Target, a bacterial TfoX N-terminal domain-containing protein: MPKPSEQAKAAFTKLVPVEPAVTMRPMFGNLAAFVNGNMFAGLFGEDLFVRLPDDQSAPIRKQGGRDFEPMPGHAMKGYVTVPYTWRSKPRATQTWIAASLHFARGLPPKAAAGKKQAAAKKPTGRK

Starting design, an 86-residue helical minibinder: SEEEIEEEKRKFYKEVLEIFLYSMKKKFDSVLNEEQKKQVEIVQKIFDEGKYEDAIEYARQFPYLKKVLDEIIEFFYYFVEPKFPQ

Predicted complex (target, then binder):
């Protein structure tokens, strides 16, 4: 898988809102942002993708956003690229990230695999 | 239901394998040795038979194929958000 540069990771990190519900996770050299366990933005190599429903993606597509295809013919439903100039246009990029965060905040919360098992399946006390 | 979970799992592995085979043949071909190229072709044959879990199990026997395949599975899991655990 392609890996983002340290410069791209730093630029992306500056654009993501700093909030208690928002976390950043490394994923095998890529970097992604989550809200309440739902991914809403990330890097794939030098490309920045954001999660937007189809009815909210027209503005970004008019600015050059495209389906996020980690490889040709495999578009990821509900994800679009930010235009390739995203590092040179930080205010516009922040707008797209904020729109994605707003959308993803409305999704049902998700936990990492295994967390809910520990909390839900532990009987009380010590045996 | 159990049937719906198994159908989702099958579709997930099919998509993972399509991405894996594309990557190995188009993006990583210049870095594969001849034995790894043979291993990729065997994965392709098992995939063509519709035996997706068997293809994954075969590929996982070889360190480089396993590394690439497991990276794809982990990455794709967050985009697809399947009902079954990773």
């Amino acid at each position: 898988m392609p890996k983002p540069s340290e410069q791209a990771k730093a630029a992306f990190t500056k654009l993501v809102p700093v909030e208690p519900a928002v976390t950043m996770r490394p994923m095998f050299g890529n970097l992604a942002a989550f809200v309440n366990g739902n991914m809403f933005a990330g890097l794939f190599g030098e490309d920045l993708f954001v999660r937007l429903p189809d009815d909210q993606s027209a503005p970004i597509r008019k600015q050059g956003g495209r389906d996020f295809e980690p490889m040709p013919g495999h578009a990821m439903k509900g994800y679009v690229t930010v235009p390739y100039t995203w590092r040179s246009k930080p205010r516009a990029t922040q707008t797209w990230i904020a729109a994605s965060l707003h959308f993803a905040r409305g999704l049902p919360p998700k936990a990492a695999a295994g967390k809910k098992q520990a909390a839900a399946k532990k009987p009380t006390g010590r045996k | 239901s159990e049937e719906e979970i198994e159908e989702e799992k099958r579709k997930f592995y099919k998509e993972v394998l399509e991405i894996f085979l594309y990557s190995m043949k188009k993006k990583f071909d210049s870095v594969l040795n001849e034995e790894q190229k043979k291993q990729v072709e065997i994965v392709q044959k098992i995939f063509d038979e519709g035996k997706y879990e068997d293809a994954i199990e075969y590929a996982r026997q070889f360190p480089y194929l396993k590394k690439v395949l497991d990276e794809i599975i982990e990455f794709f899991y967050y985009f697809v958000e399947p009902k079954f655990p990773q």

The target site combines hydrophobic strand residues (M27, F34, M39, F44) with loops carrying F28, F68, P70, M71 and M76. R25, R51 and K110 add positive charge. All structures and binding outcomes here are computed predictions, not measurements.

Each step is compared with the parent sequence, the best design so far. The starting design has no reliably modelled position on the target.

## Step 1: E18→D + F76→P

Assessed for binding, the E18→D + F76→P variant is predicted to be weaker than the parent sequence. Neither docks convincingly, so contacts offer no explanation. Proline may disrupt binder helix 4, but the helix 1 substitution could also contribute.

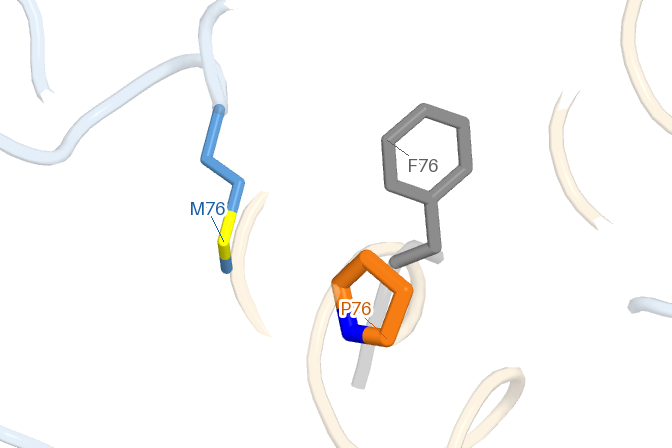
F76→P near target M76, with the old binder laid onto the new pose; the old side chain is gray, the new one orange and target residues blue. These views use one predicted model apiece and draw its polar contacts as dashes; the discussion ignores those that don't recur across predictions.

## Step 2: F76→Y

With F76→Y, predicted affinity stays about the same. Adding a hydroxyl to this helix 4 ring leaves the binder's placement unresolved.

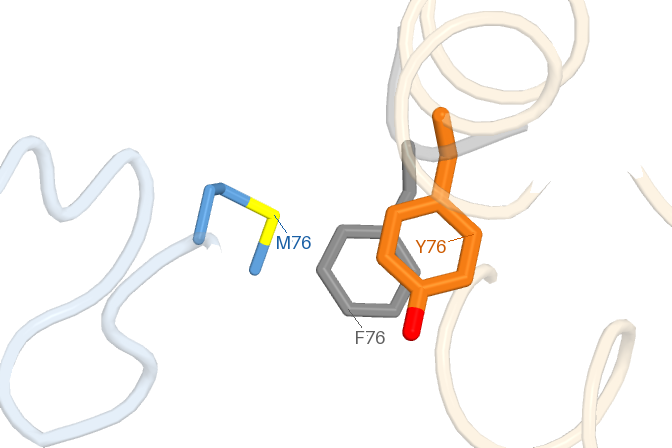
F76→Y beside target M76.

## Step 3: E71→D

The E71→D variant is expected to bind about as tightly as the parent sequence. Aspartate keeps the charge on a shorter helix 4 side chain, and still no dependable pose emerges.

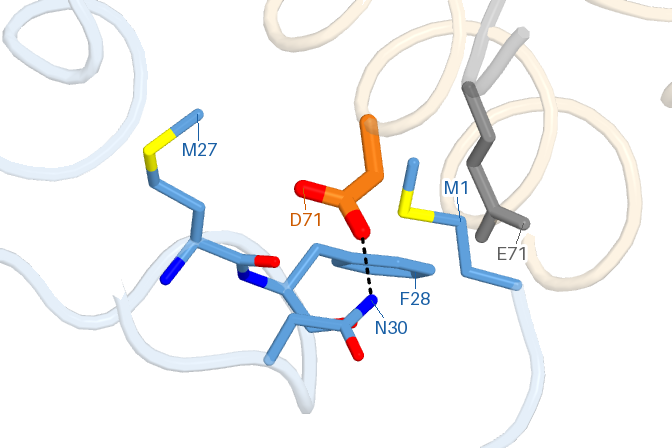
E71→D near target M27, F28 and N30.

## Step 4: F79→L

F79→L brings a predicted gain in affinity. The binder now has a credible pose, with L79 on helix 4 nestled against target M39, F68, M76 and Y79. Leucine may fit this hydrophobic cluster more easily than a larger, rigid ring. This variant becomes the parent sequence.

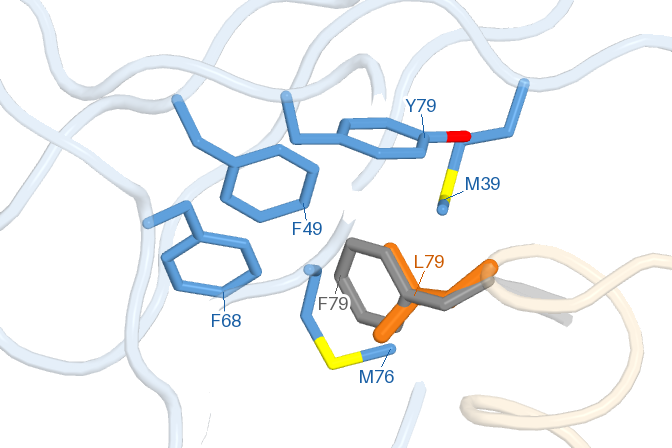
F79→L among target M39, F68, M76 and Y79.

## Step 5: Y22→I

Modelled binding for Y22→I roughly matches the parent sequence. This helix 1 position keeps target M71 but loses P72, while the pose shifts and binder Y78 gains a hydrogen bond to the target's A113 backbone. The effects may cancel, and Y22 stays.

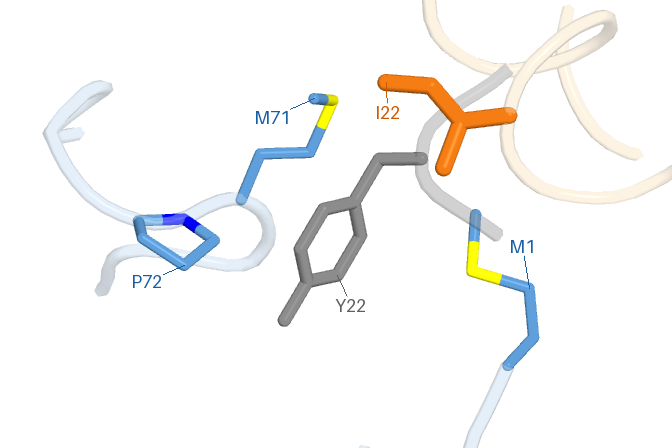
Y22→I near target M71 and P72.

## Step 6: I19→K

With I19→K, affinity is expected to fall sharply. I19 on helix 1 rests against target M71 and H74, whereas the lysine variant has no reliable pose. The likely cost is placing a charge where a nonpolar side chain was packed.

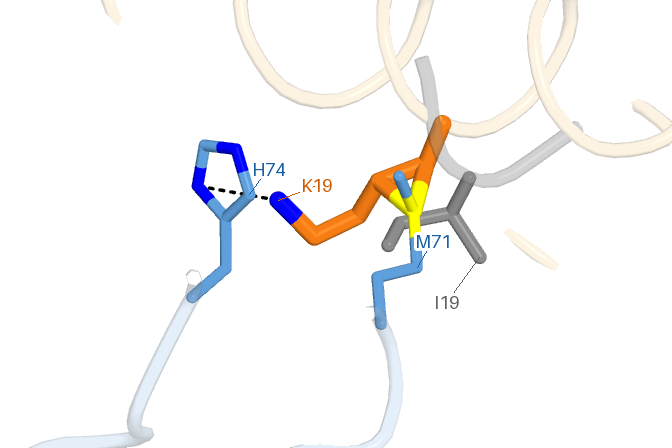
I19→K near target M71 and H74.

## Step 7: E71→F

The E71→F variant is predicted to bind far less tightly. Binder E71 lies against target F28, so an aromatic partner looks plausible, yet the docking becomes uncertain. The ring may be too bulky, or glutamate's polarity may matter.

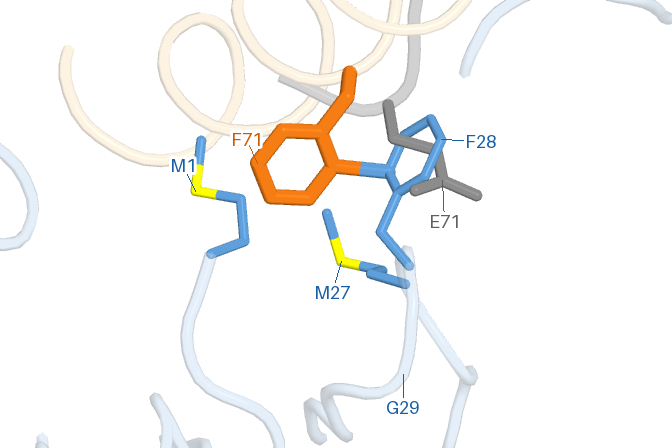
E71→F near target M27, F28 and G29.

## Step 8: E81→K

E81→K gives a large predicted loss. E81, in the loop after binder helix 4, forms salt bridges with target R51 and K110. Lysine presumably turns that attraction into repulsion, and no convincing pose remains.

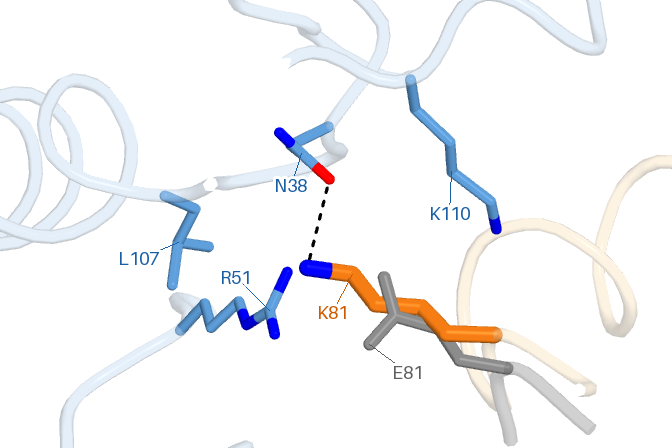
E81→K near target R51 and K110.

## Step 9: E71→I

Assessed for binding, E71→I comes out weaker in the prediction. The parent's pose, with E71 against target F28, gives way to an uncertain one. Since isoleucine and phenylalanine both lose ground, hydrophobicity alone seems a poor replacement for this glutamate.

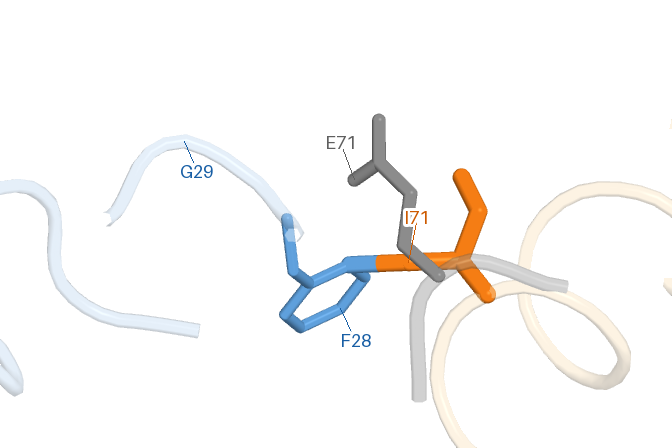
E71→I beside target F28 and G29.

## Step 10: E71→I + E81→R

With E71→I + E81→R, predicted affinity drops steeply. The binder again lacks a dependable placement. E71→I is already unfavorable alone, and arginine probably adds repulsion where E81 paired with target R51 and K110.

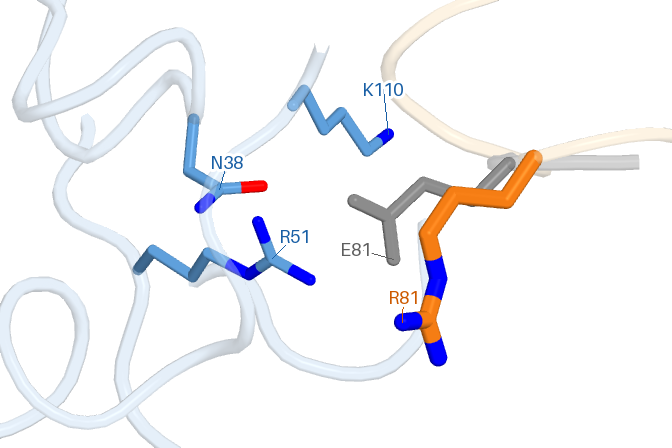
E81→R near target R51 and K110, with the variant laid onto the earlier design's pose.

## Step 11: E15→L + P85→L

The E15→L + P85→L variant is predicted to bind far more tightly. On helix 1, E15 only grazes target H74 and M76, while L15 packs against H74. In the binder's tail, P85 has no lasting partner, while L85 touches target A120 and hydrogen bonds through its backbone to target K116.

The pose also shifts. Binder Y22 leaves target P72, and binder Y77 settles against target K110 and A113, with a hydrogen bond to the A111 backbone. Neither substitution can be credited alone, and both are carried forward.

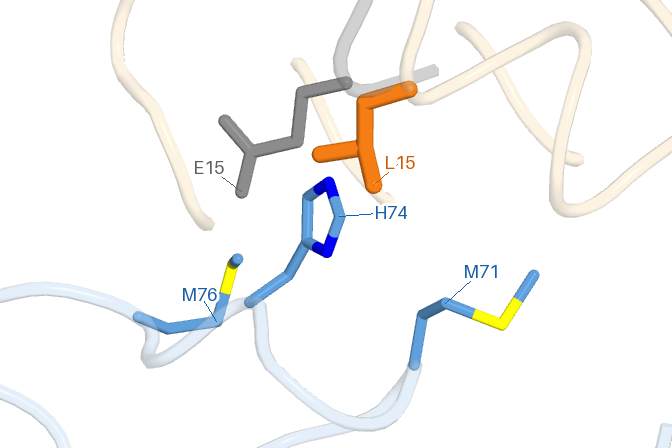
E15→L near target M71, H74 and M76.

## Step 12: Y78→L + L85→Y

Y78→L + L85→Y produces a large computed loss. Y78 on helix 4 spans target M27, F34, M39, K110 and A113 and hydrogen bonds to the A113 backbone; leucine keeps only M27 and F34. Binder Y85 retains target A120 but loses the K116 bond. The pose shifts and binder Y77's new contacts disappear, though either substitution could be responsible.

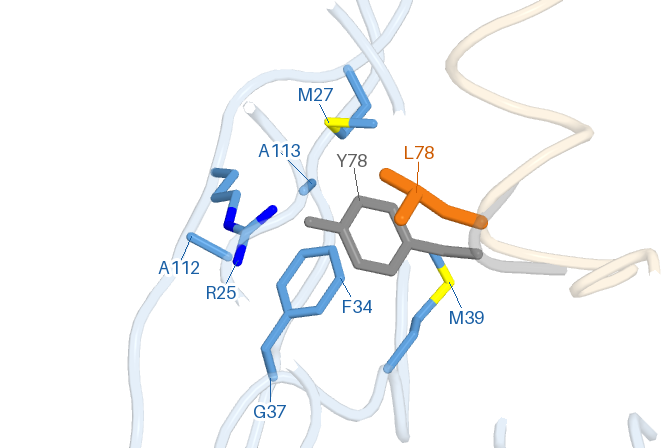
Y78→L among target M27, F34, M39 and A113.

## Step 13: Y78→W

Modelled binding for Y78→W is far weaker than for the parent sequence. Tryptophan keeps target F34, M39 and K110 but loses M27 and A113, including the hydrogen bond. Binder Y77 also lets go of target A111 and A113. A larger ring apparently cannot replace tyrosine's shape and hydroxyl.

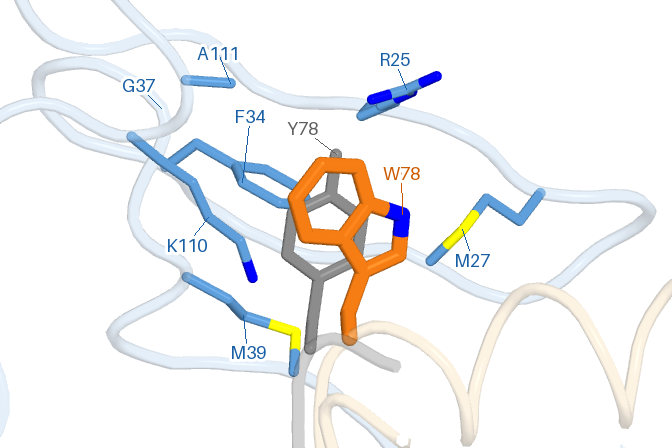
Y78→W among target M27, F34, M39 and K110.

## Step 14: I5→E

With I5→E, affinity is expected to stay about level. Neither residue, early in helix 1, holds a steady contact with the target, which may explain the tolerance. Binder Y78 gains a hydrogen bond to target R25 without evident benefit, and I5 stays.

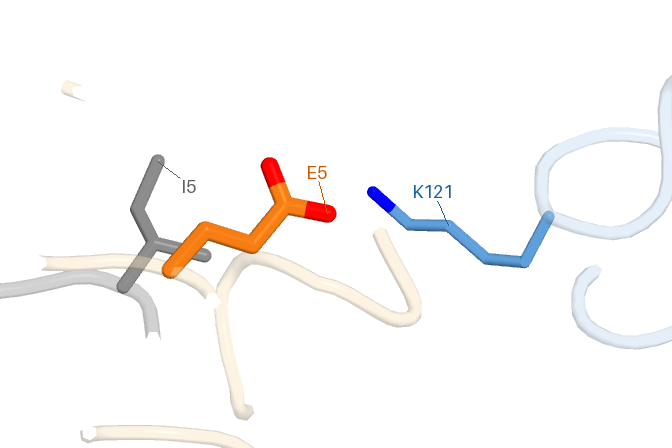
I5→E with target K121.

## Step 15: Y78→Q

The Y78→Q variant is predicted to bind much less tightly. Glutamine reaches only target F34 and M39, and binder Y77 loses target K110, A111 and A113. A flexible polar side chain seems unable to supply tyrosine's broad packing or its bond to target A113.

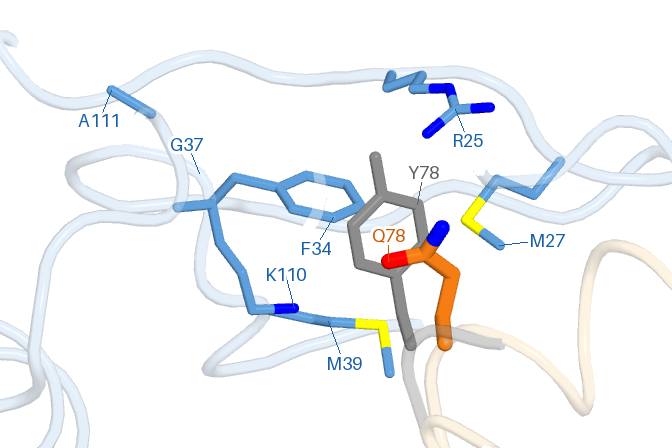
Y78→Q among target M27, F34, M39 and K110.

## Step 16: L15→V + E81→Q

L15→V + E81→Q brings a large predicted loss. The shorter valine only brushes target H74. Glutamine still lies against target K110 but cannot form the salt bridges to it and R51. Both changes plausibly contribute, despite contacts gained elsewhere.

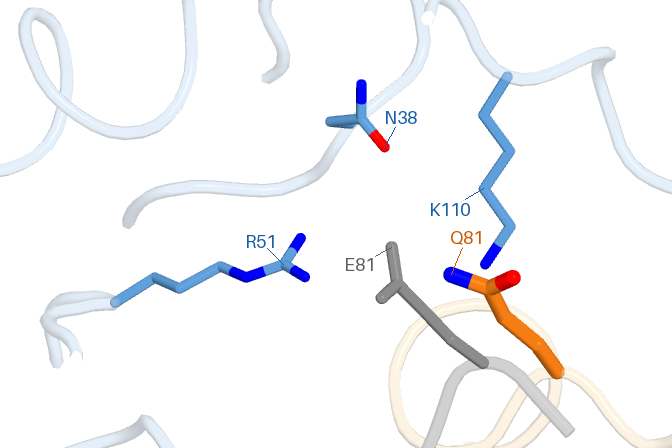
E81→Q near target N38, R51 and K110.

## Step 17: R60→W + F75→I

Assessed for binding, R60→W + F75→I is predicted to be weaker. On helix 3, R60 skims target K121, and tryptophan finds no steady partner. On helix 4, F75 contacts target M27, F28, F44 and F49, whereas isoleucine reaches M1 and M27. Lost aromatic packing is the likelier cause, though the pair does not isolate it.

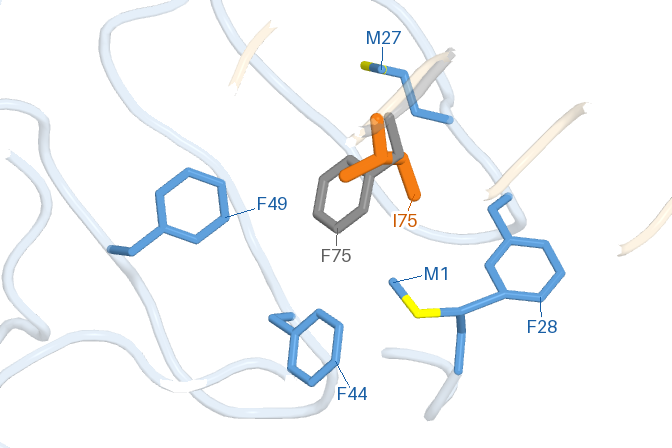
F75→I among target M27, F28, F44 and F49.

## Step 18: E81→A

With E81→A, predicted affinity decreases. Alanine loses the salt bridges to target R51 and K110 and scarcely reaches the latter. Binder Y77 and Y78 gain hydrogen bonds, apparently too little to compensate. Removing the acidic side chain seems costly even without reversing its charge.

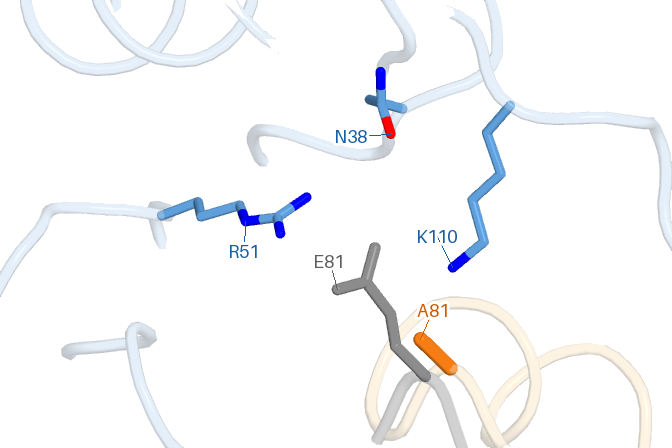
E81→A near target N38, R51 and K110.

## Step 19: I19→F

The I19→F variant is expected to bind more tightly. In the parent's current pose, I19 touches target F28 and M71; phenylalanine keeps both and adds F44 and P70. Nearby, binder E18 and Y22 pick up target M71 and P72 respectively, and binder F75 trades target F49 for P70. The ring probably fills this hydrophobic patch more fully, which also fits lysine's poor showing. The substitution is kept.

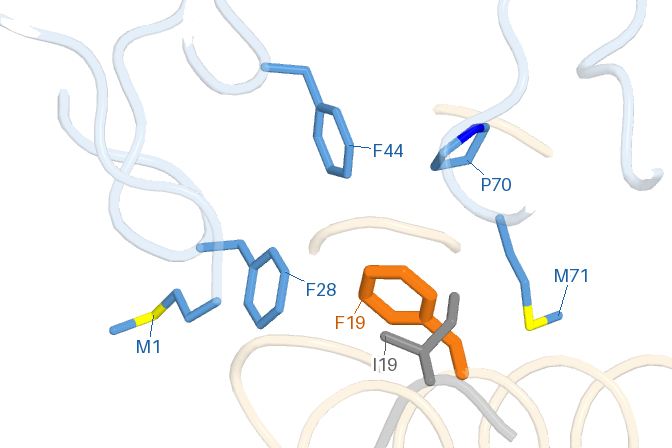
I19→F among target F28, F44, P70 and M71.

## What the target wants

The best design overall carries E15→L + I19→F + F79→L + P85→L. It has a confidently modelled interface and is predicted to bind far more strongly than the start.

Final sequence: SEEEIEEEKRKFYKLVLEFFLYSMKKKFDSVLNEEQKKQVEIVQKIFDEGKYEDAIEYARQFPYLKKVLDEIIEFFYYLVEPKFLQ

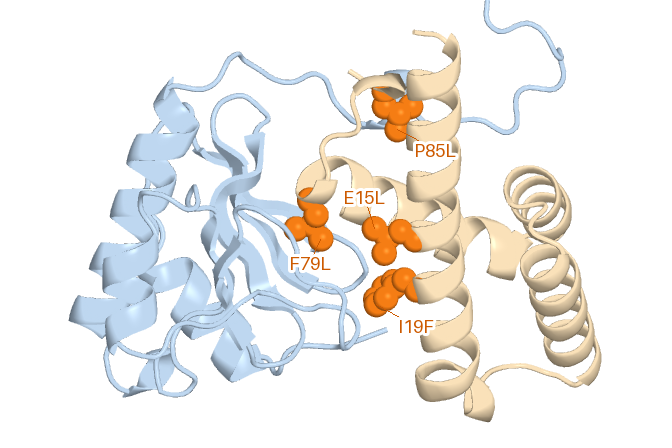
The final complex, with the target pale blue, the binder pale orange and side chains that differ from the start as orange spheres.

The predictions favor an interface built around binder helix 4, where shape matters as much as hydrophobicity. Position 79 prefers leucine to phenylalanine against target M39, F68, M76 and Y79. Position 78 favors tyrosine, reaching from target M27, F34 and M39 to K110 and A113, with binder Y77 supporting that loop contact. Position 75 probably benefits from its aromatic ring.

On helix 1, the predictions favor phenylalanine at 19, against target F28, F44, P70 and M71. Leucines at binder positions 15 and 85 help as a pair, and glutamate at 81 complements target R51 and K110.

The binder changes they discourage are lysine at 19, phenylalanine or isoleucine at 71, leucine, tryptophan or glutamine at 78, a neutral or positive residue at 81 and, less certainly, proline within helix 4.